The starting design is a 112-residue nanobody set against a bacterial putative zinc ribbon domain-containing protein. All structures and outcomes here are computed predictions, not measurements.

Target: MDFCQSCGMPLENPGDHGTGSDGGIDNDYWCHCLVAGRFTEPDITMEEMIDKVVGYMENHADIPKGQARPMLVTFMPTLKRWKGEGYFPPTLKHKN

Starting binder: EVQLVESGGGLVQAGGSLRLSCVASGINLSKNMIAWYRQPPGNERDWVATIVKDIIIIADSVKGRFTVSRDNAKNTLYLQMNSLEPEDTATYYCWDMYNGIWGQGTLVTVSS

Modelled complex:
């Protein structure tokens, strides 16, 4: 299973994938994270994204409160968006 | 139906090693995010390690002593525990993060 390189959401079906500026399927990002080649939340920090995903998991997964964050703090930095390489979706590379 | 079954727990002396197994059915382990958690007696479950595709992340408290591997042909996740300490005594669970499914757990007791 592929997963979003911004938030970790599973990408099981083509409809789960984000889109490039040409409307094509992006292989790295979830449809709610990348639209038309742009991050939907371009200014969100990694810590803020961790907060959001912790909240989602604690509300929708059967996980004890406070037990998602240690894992996400370790996992999030491994994703392309947060590795510090300045990963750009292909479309963002072509903008100004 | 998704099921996760842990095994391999038991009594081991401090400094010893043990390998736990988590056998999955109803999901493909190579495609899901699967984690090990542990619950020490009288405490809450603590995260131990996670595997997703080719990424393995391990909690700082056990880094360097515990490792994770996967056998895709057997649809089985392993937790190799080395240099065990009494503080590692717990019931160990595997967990499918996206489906919210826990295994029944396997007890590990580390004696002094």

Numbering runs sequentially along each chain, not by an antibody scheme. The binder's Met33, Val52, Ile55 and Ile57, with framework Trp47, cover a largely hydrophobic surface around target Met71, Thr74, Phe75 and Thr78. In CDR3, Trp95 and Met97 meet target Met57, while in CDR2, Lys53 forms a salt bridge with target Asp2. Each variant is made from the best design so far, called the template.

## Variant 1: positions 32 and 98

We put arginine in place of Asn32, which grazes target Met1, and proline in place of Tyr98, which rests on target Met1 and Pro10. With these mutations, the binder likely ranks alongside the template. Arg32 only brushes target Met1 and Glu12, and Pro98 still meets target Pro10. Neither is kept.

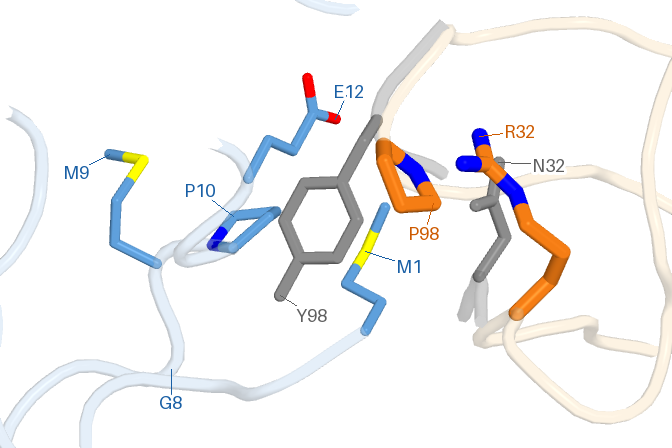
Arg32 and Pro98 near target Met1, Pro10 and Glu12, with old side chains gray, new ones orange and target residues blue. Throughout, dashed lines are the polar contacts of just the one model drawn; only those that persist from model to model count as bonds in the text.

## Variant 2: position 98

Next comes leucine in place of Tyr98, the CDR3 ring on target Met1 and Pro10. Relative to the template, this does not alter the predicted association. Leu98 retains target Pro10, while both it and Lys31 lack contact with target Met1, which therefore seems dispensable. The template stands.

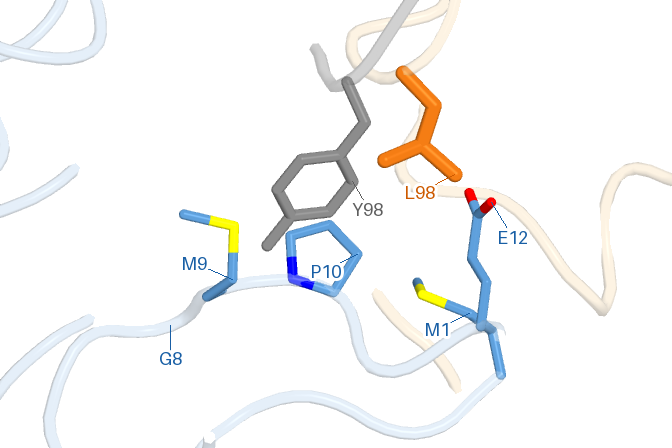
Leucine in place of Tyr98, near target Met1 and Pro10.

## Variant 3: positions 31 and 53

Serine goes in place of Lys31, which touches target Met1 and shares a backbone hydrogen bond with it, and arginine in place of Lys53, which contacts target Asp2 and Phe3. In the model, this mutant looks like a wash. Ser31 loses the hydrogen bond, while Arg53, still positive, preserves the salt bridge. Neither is retained.

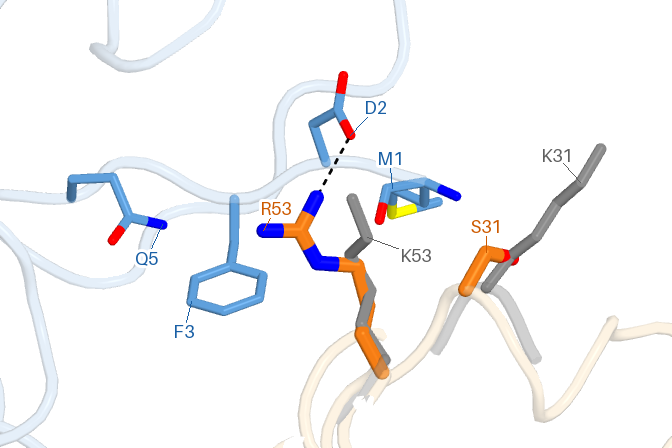
Ser31 and Arg53 beside target Met1, Asp2 and Phe3.

## Variant 4: positions 32 and 55

Consider arginine in place of Asn32, barely reaching target Met1, and leucine in place of Ile55, which lies against target Thr78. The predicted interaction gains strength over the template. Arg32 now forms a salt bridge with target Glu12, and Leu55 adds target Phe75, although Lys31 leaves target Met1. Charge pairing, hydrophobic packing or both may be responsible. Both mutations carry forward.

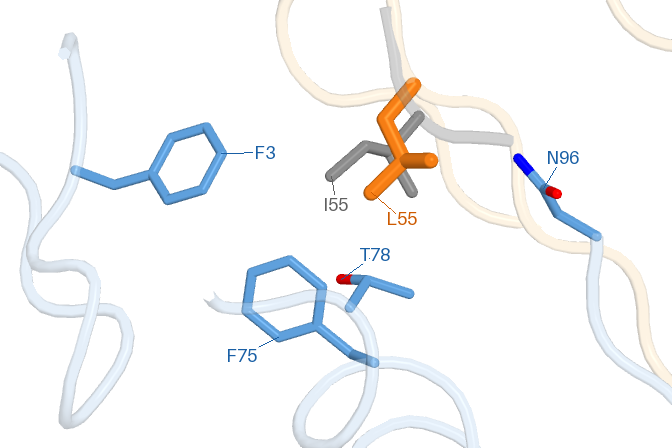
Leucine in place of Ile55, near target Phe3, Phe75 and Thr78.

## Variant 5: positions 56 and 98

We put tyrosine in place of Ile56, which has no stable target contact, and aspartate in place of Tyr98, now against target Pro10 and Glu12. Once these mutations are made, the binder is expected to grip far more loosely than the template. No reliable pose emerges, so repulsion between Asp98 and target Glu12 is only a hypothesis. Both are discarded.

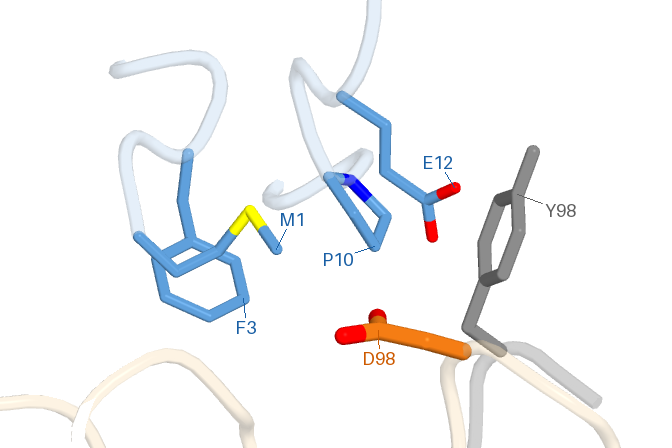
Aspartate in place of Tyr98, near target Pro10 and Glu12.

## Variant 6: position 57

Leucine goes in place of Ile57, a CDR2 residue lying on helical target residues Thr74 and Phe75. With this mutation, the binder likely ranks level with the template. Both contacts persist, plausibly because the isomers match in size and hydrophobicity. Ile57 stays.

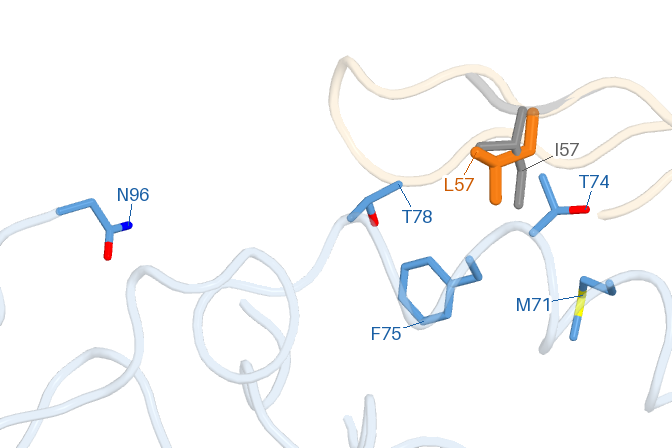
Leucine in place of Ile57, beside target Thr74 and Phe75.

## Variant 7: position 33

Now take phenylalanine in place of Met33, which reaches from CDR1 to target Phe75. Relative to the template, this strengthens the predicted association. Phe33 meets both target Met71 and Phe75, and Trp95 trades target Met57 for Met71. A rigid, nonpolar ring probably fills this hydrophobic patch better than a flexible chain. This becomes the template.

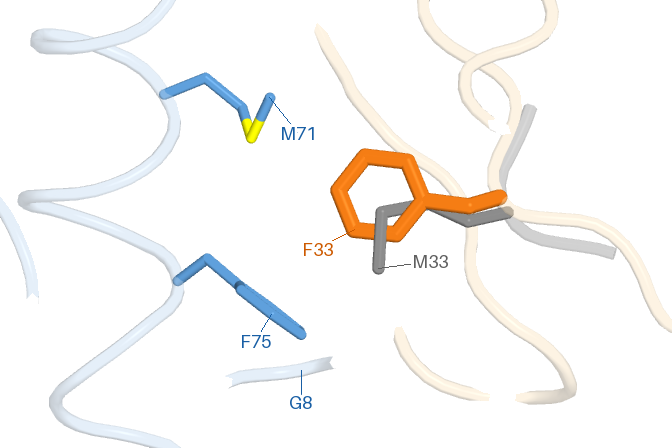
Phenylalanine in place of Met33, near target Gly8, Met71 and Phe75.

## Variant 8: positions 53 and 98

Arginine goes in place of Lys53, paired with target Asp2, and phenylalanine in place of Tyr98, on target Pro10. The modelled mutant looks like a step backward. Both local contacts survive, so they do not explain the result. In the framework, Glu44 loses a hydrogen bond to target Gln67, and Arg45 gains target Pro64. The template is unchanged.

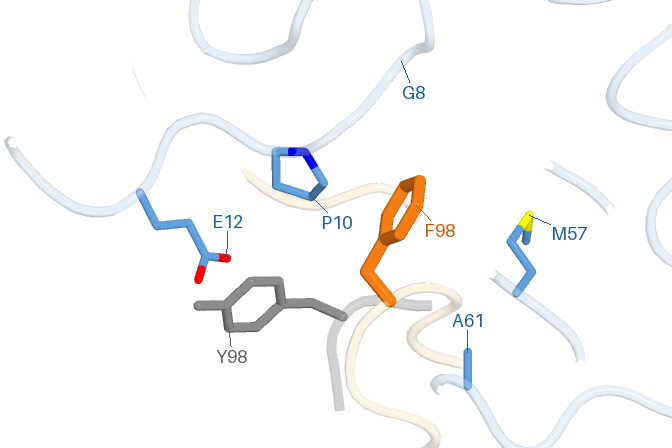
Phenylalanine in place of Tyr98, near target Pro10 and Glu12.

## Variant 9: positions 57 and 100

We put glutamate in place of Ile57, on target Thr74 and Phe75, and glutamine in place of Gly100, which skims target Ala61 and Asp62. The predicted interaction loses much strength against the template, and the binder cannot be placed with confidence. Burying a charge against target Phe75 could be costly, but Gln100 may also contribute. Neither is kept.

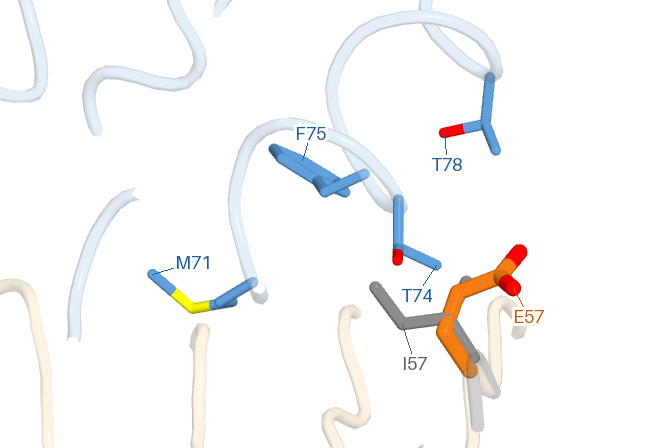
Glutamate in place of Ile57, near target Thr74 and Phe75.

## Variant 10: positions 55 and 57

Isoleucine returns in place of Leu55, which contacts target Phe75 and Thr78, with leucine in place of Ile57, on target Thr74 and Phe75. Once both are in, the binder is predicted to grip more loosely than the template. Leu57 holds its contacts, but Ile55 scarcely reaches its partners. Since Leu57 alone is neutral in variant 6, position 55 is the likelier cause. The template stands.

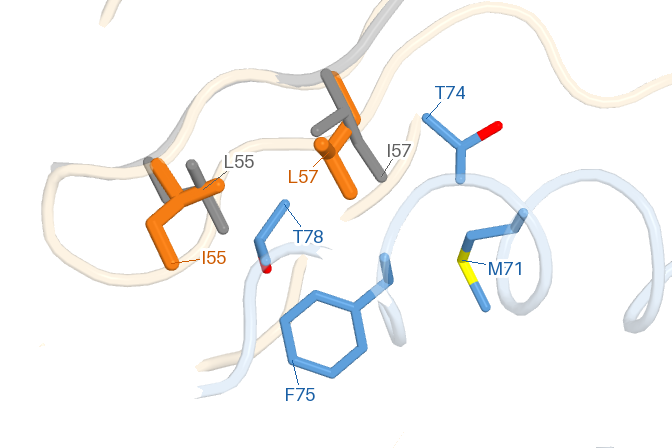
Ile55 and Leu57 beside target Thr74, Phe75 and Thr78.

## Variant 11: positions 55 and 98

Here isoleucine in place of Leu55, on target Phe75 and Thr78, accompanies phenylalanine in place of Tyr98, on target Pro10. With this pair, the binder likely ranks below the template. Ile55 swaps target Phe75 for Phe3, Phe98 keeps target Pro10, and Trp95 shifts from target Met71 to Met57. Leucine's shape may reach the helix better, though neither mutation is isolated. Both are dropped.

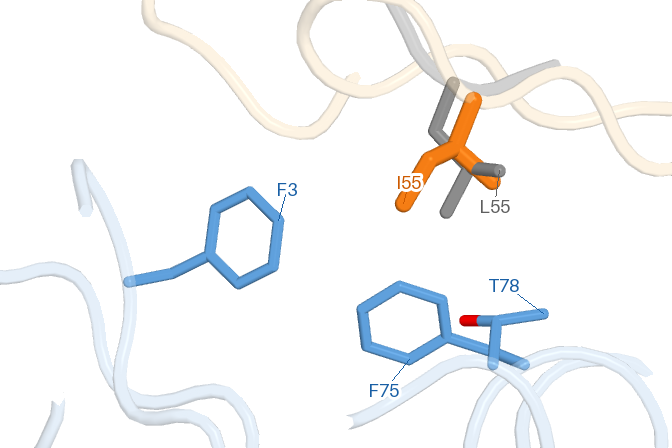
Isoleucine in place of Leu55, near target Phe3, Phe75 and Thr78.

## Variant 12: position 100

Methionine goes in place of Gly100, in CDR3 just within reach of target Ala61 and Asp62. Relative to the template, this weakens the computed association. Met100 gains packing against target His60 and Ala61, while Glu44 loses its bond to target Gln67. Added contact need not help; perhaps the loop needs glycine's small size or flexibility. Gly100 stays.

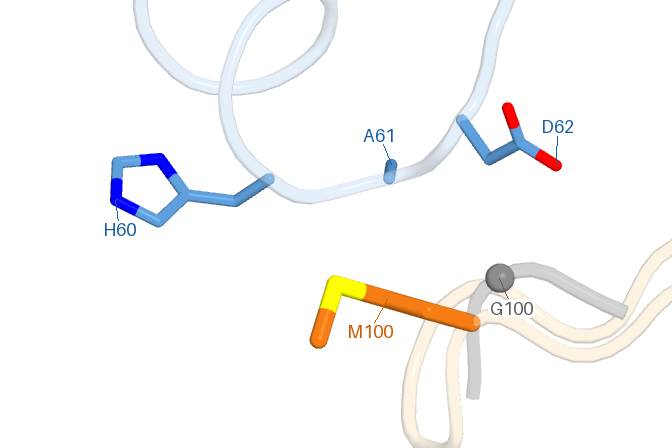
Methionine in place of Gly100, beside target His60, Ala61 and Asp62.

## Variant 13: position 33

Next is tyrosine in place of Phe33, the ring against target Met71 and Phe75. In the prediction, this mutant looks like a large step backward, with no dependable pose. Only a hydroxyl is added, which suggests that the site lacks room or a hydrogen-bond partner for it. Phe33 remains.

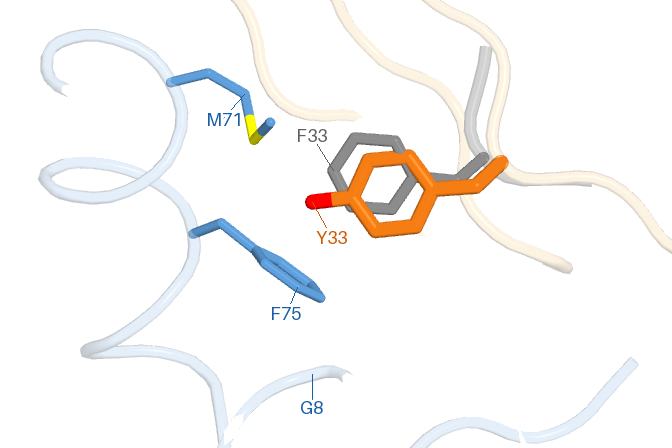
Tyrosine in place of Phe33, near target Gly8, Met71 and Phe75.

## Variant 14: position 98

We put glutamine in place of Tyr98, which leans on target Pro10. The modelled interaction gains strength over the template. Gln98 keeps that contact and hydrogen-bonds to target Glu12, while Phe33 and Trp95 gain target Met57. A neutral amide donor plausibly suits the neighbouring carboxylate. Gln98 carries forward.

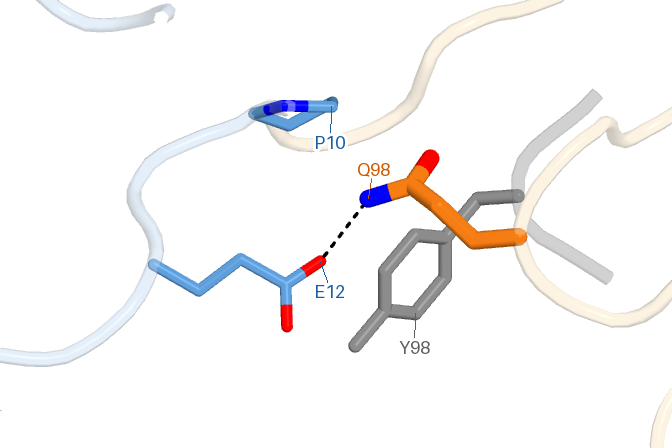
Glutamine in place of Tyr98, beside target Pro10 and Glu12.

## Variant 15: positions 53 and 99

Glycine goes in place of Lys53, now touching target Asp2 and Phe3 without a salt bridge, and serine in place of Asn99, which makes no lasting contact. Once these mutations are made, the binder is expected to grip more tightly than the template. Gly53 only grazes those target residues, Ser99 finds no steady partner, and Lys31 gains target Glu12. The contacts do not clearly explain the gain. Both mutations are kept.

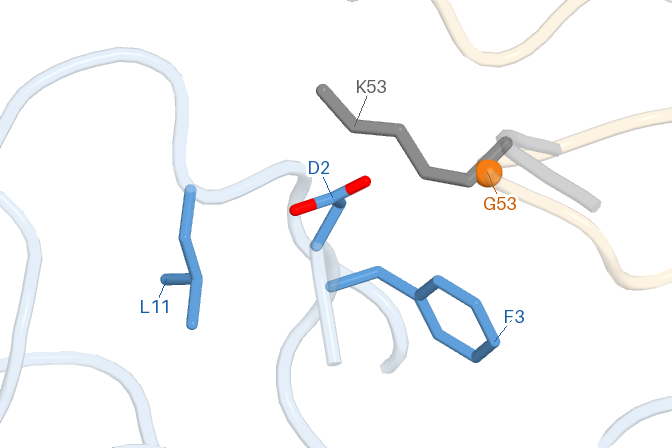
Glycine in place of Lys53, near target Asp2 and Phe3.

## Variant 16: position 57

Consider tyrosine in place of Ile57, which sits on target Thr74 and Phe75. With this mutation, the binder likely ranks far below the template. No trustworthy pose is found. Given that leucine is tolerated, tyrosine is probably too bulky or too polar here. Ile57 stays.

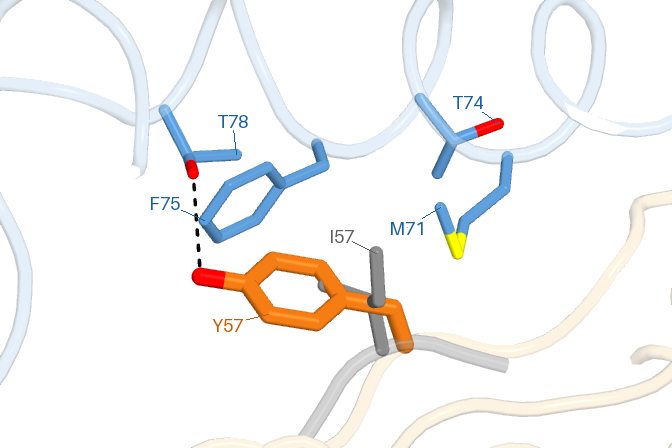
Tyrosine in place of Ile57, near target Met71, Thr74 and Phe75.

## What the target asks of a binder

The best design is variant 15, predicted to bind far better than the start. It carries Arg32, Phe33, Gly53, Leu55, Gln98 and Ser99.

Final binder: EVQLVESGGGLVQAGGSLRLSCVASGINLSKRFIAWYRQPPGNERDWVATIVGDLIIIADSVKGRFTVSRDNAKNTLYLQMNSLEPEDTATYYCWDMQSGIWGQGTLVTVSS

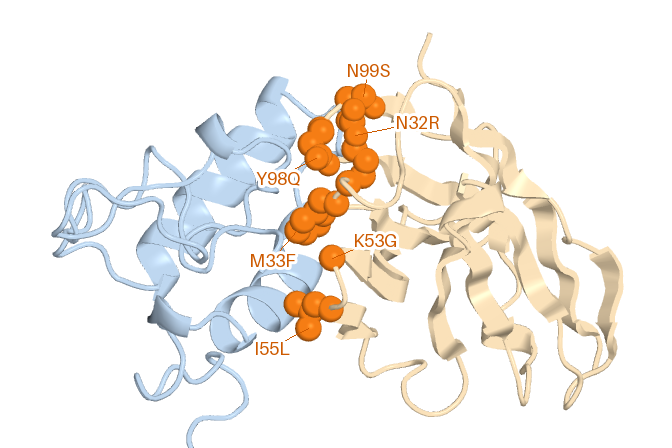
The final complex, with the target pale blue, the binder pale orange and side chains that differ from the start as orange spheres.

The predictions favor a nonpolar core over target Met57, Met71 and Phe75. On the binder, that means phenylalanine at 33, leucine at 55 and isoleucine or leucine at 57, supported by the unmutated Trp47, Val52, Trp95 and Met97. Framework Tyr37 and Trp102 add packing against target Ile63 and hydrogen bonds to the target backbone.

Near target Pro10 and Glu12, they favor polar binder residues: glutamine at 98 and, less certainly, arginine at 32. A salt bridge from binder position 53 appears unnecessary.

They disfavor tyrosine at binder positions 33 and 57, and methionine in place of Gly100. Acidic residues at 57 and 98, isoleucine at 55 and phenylalanine at 98 also look best avoided, though that evidence comes only from paired mutations.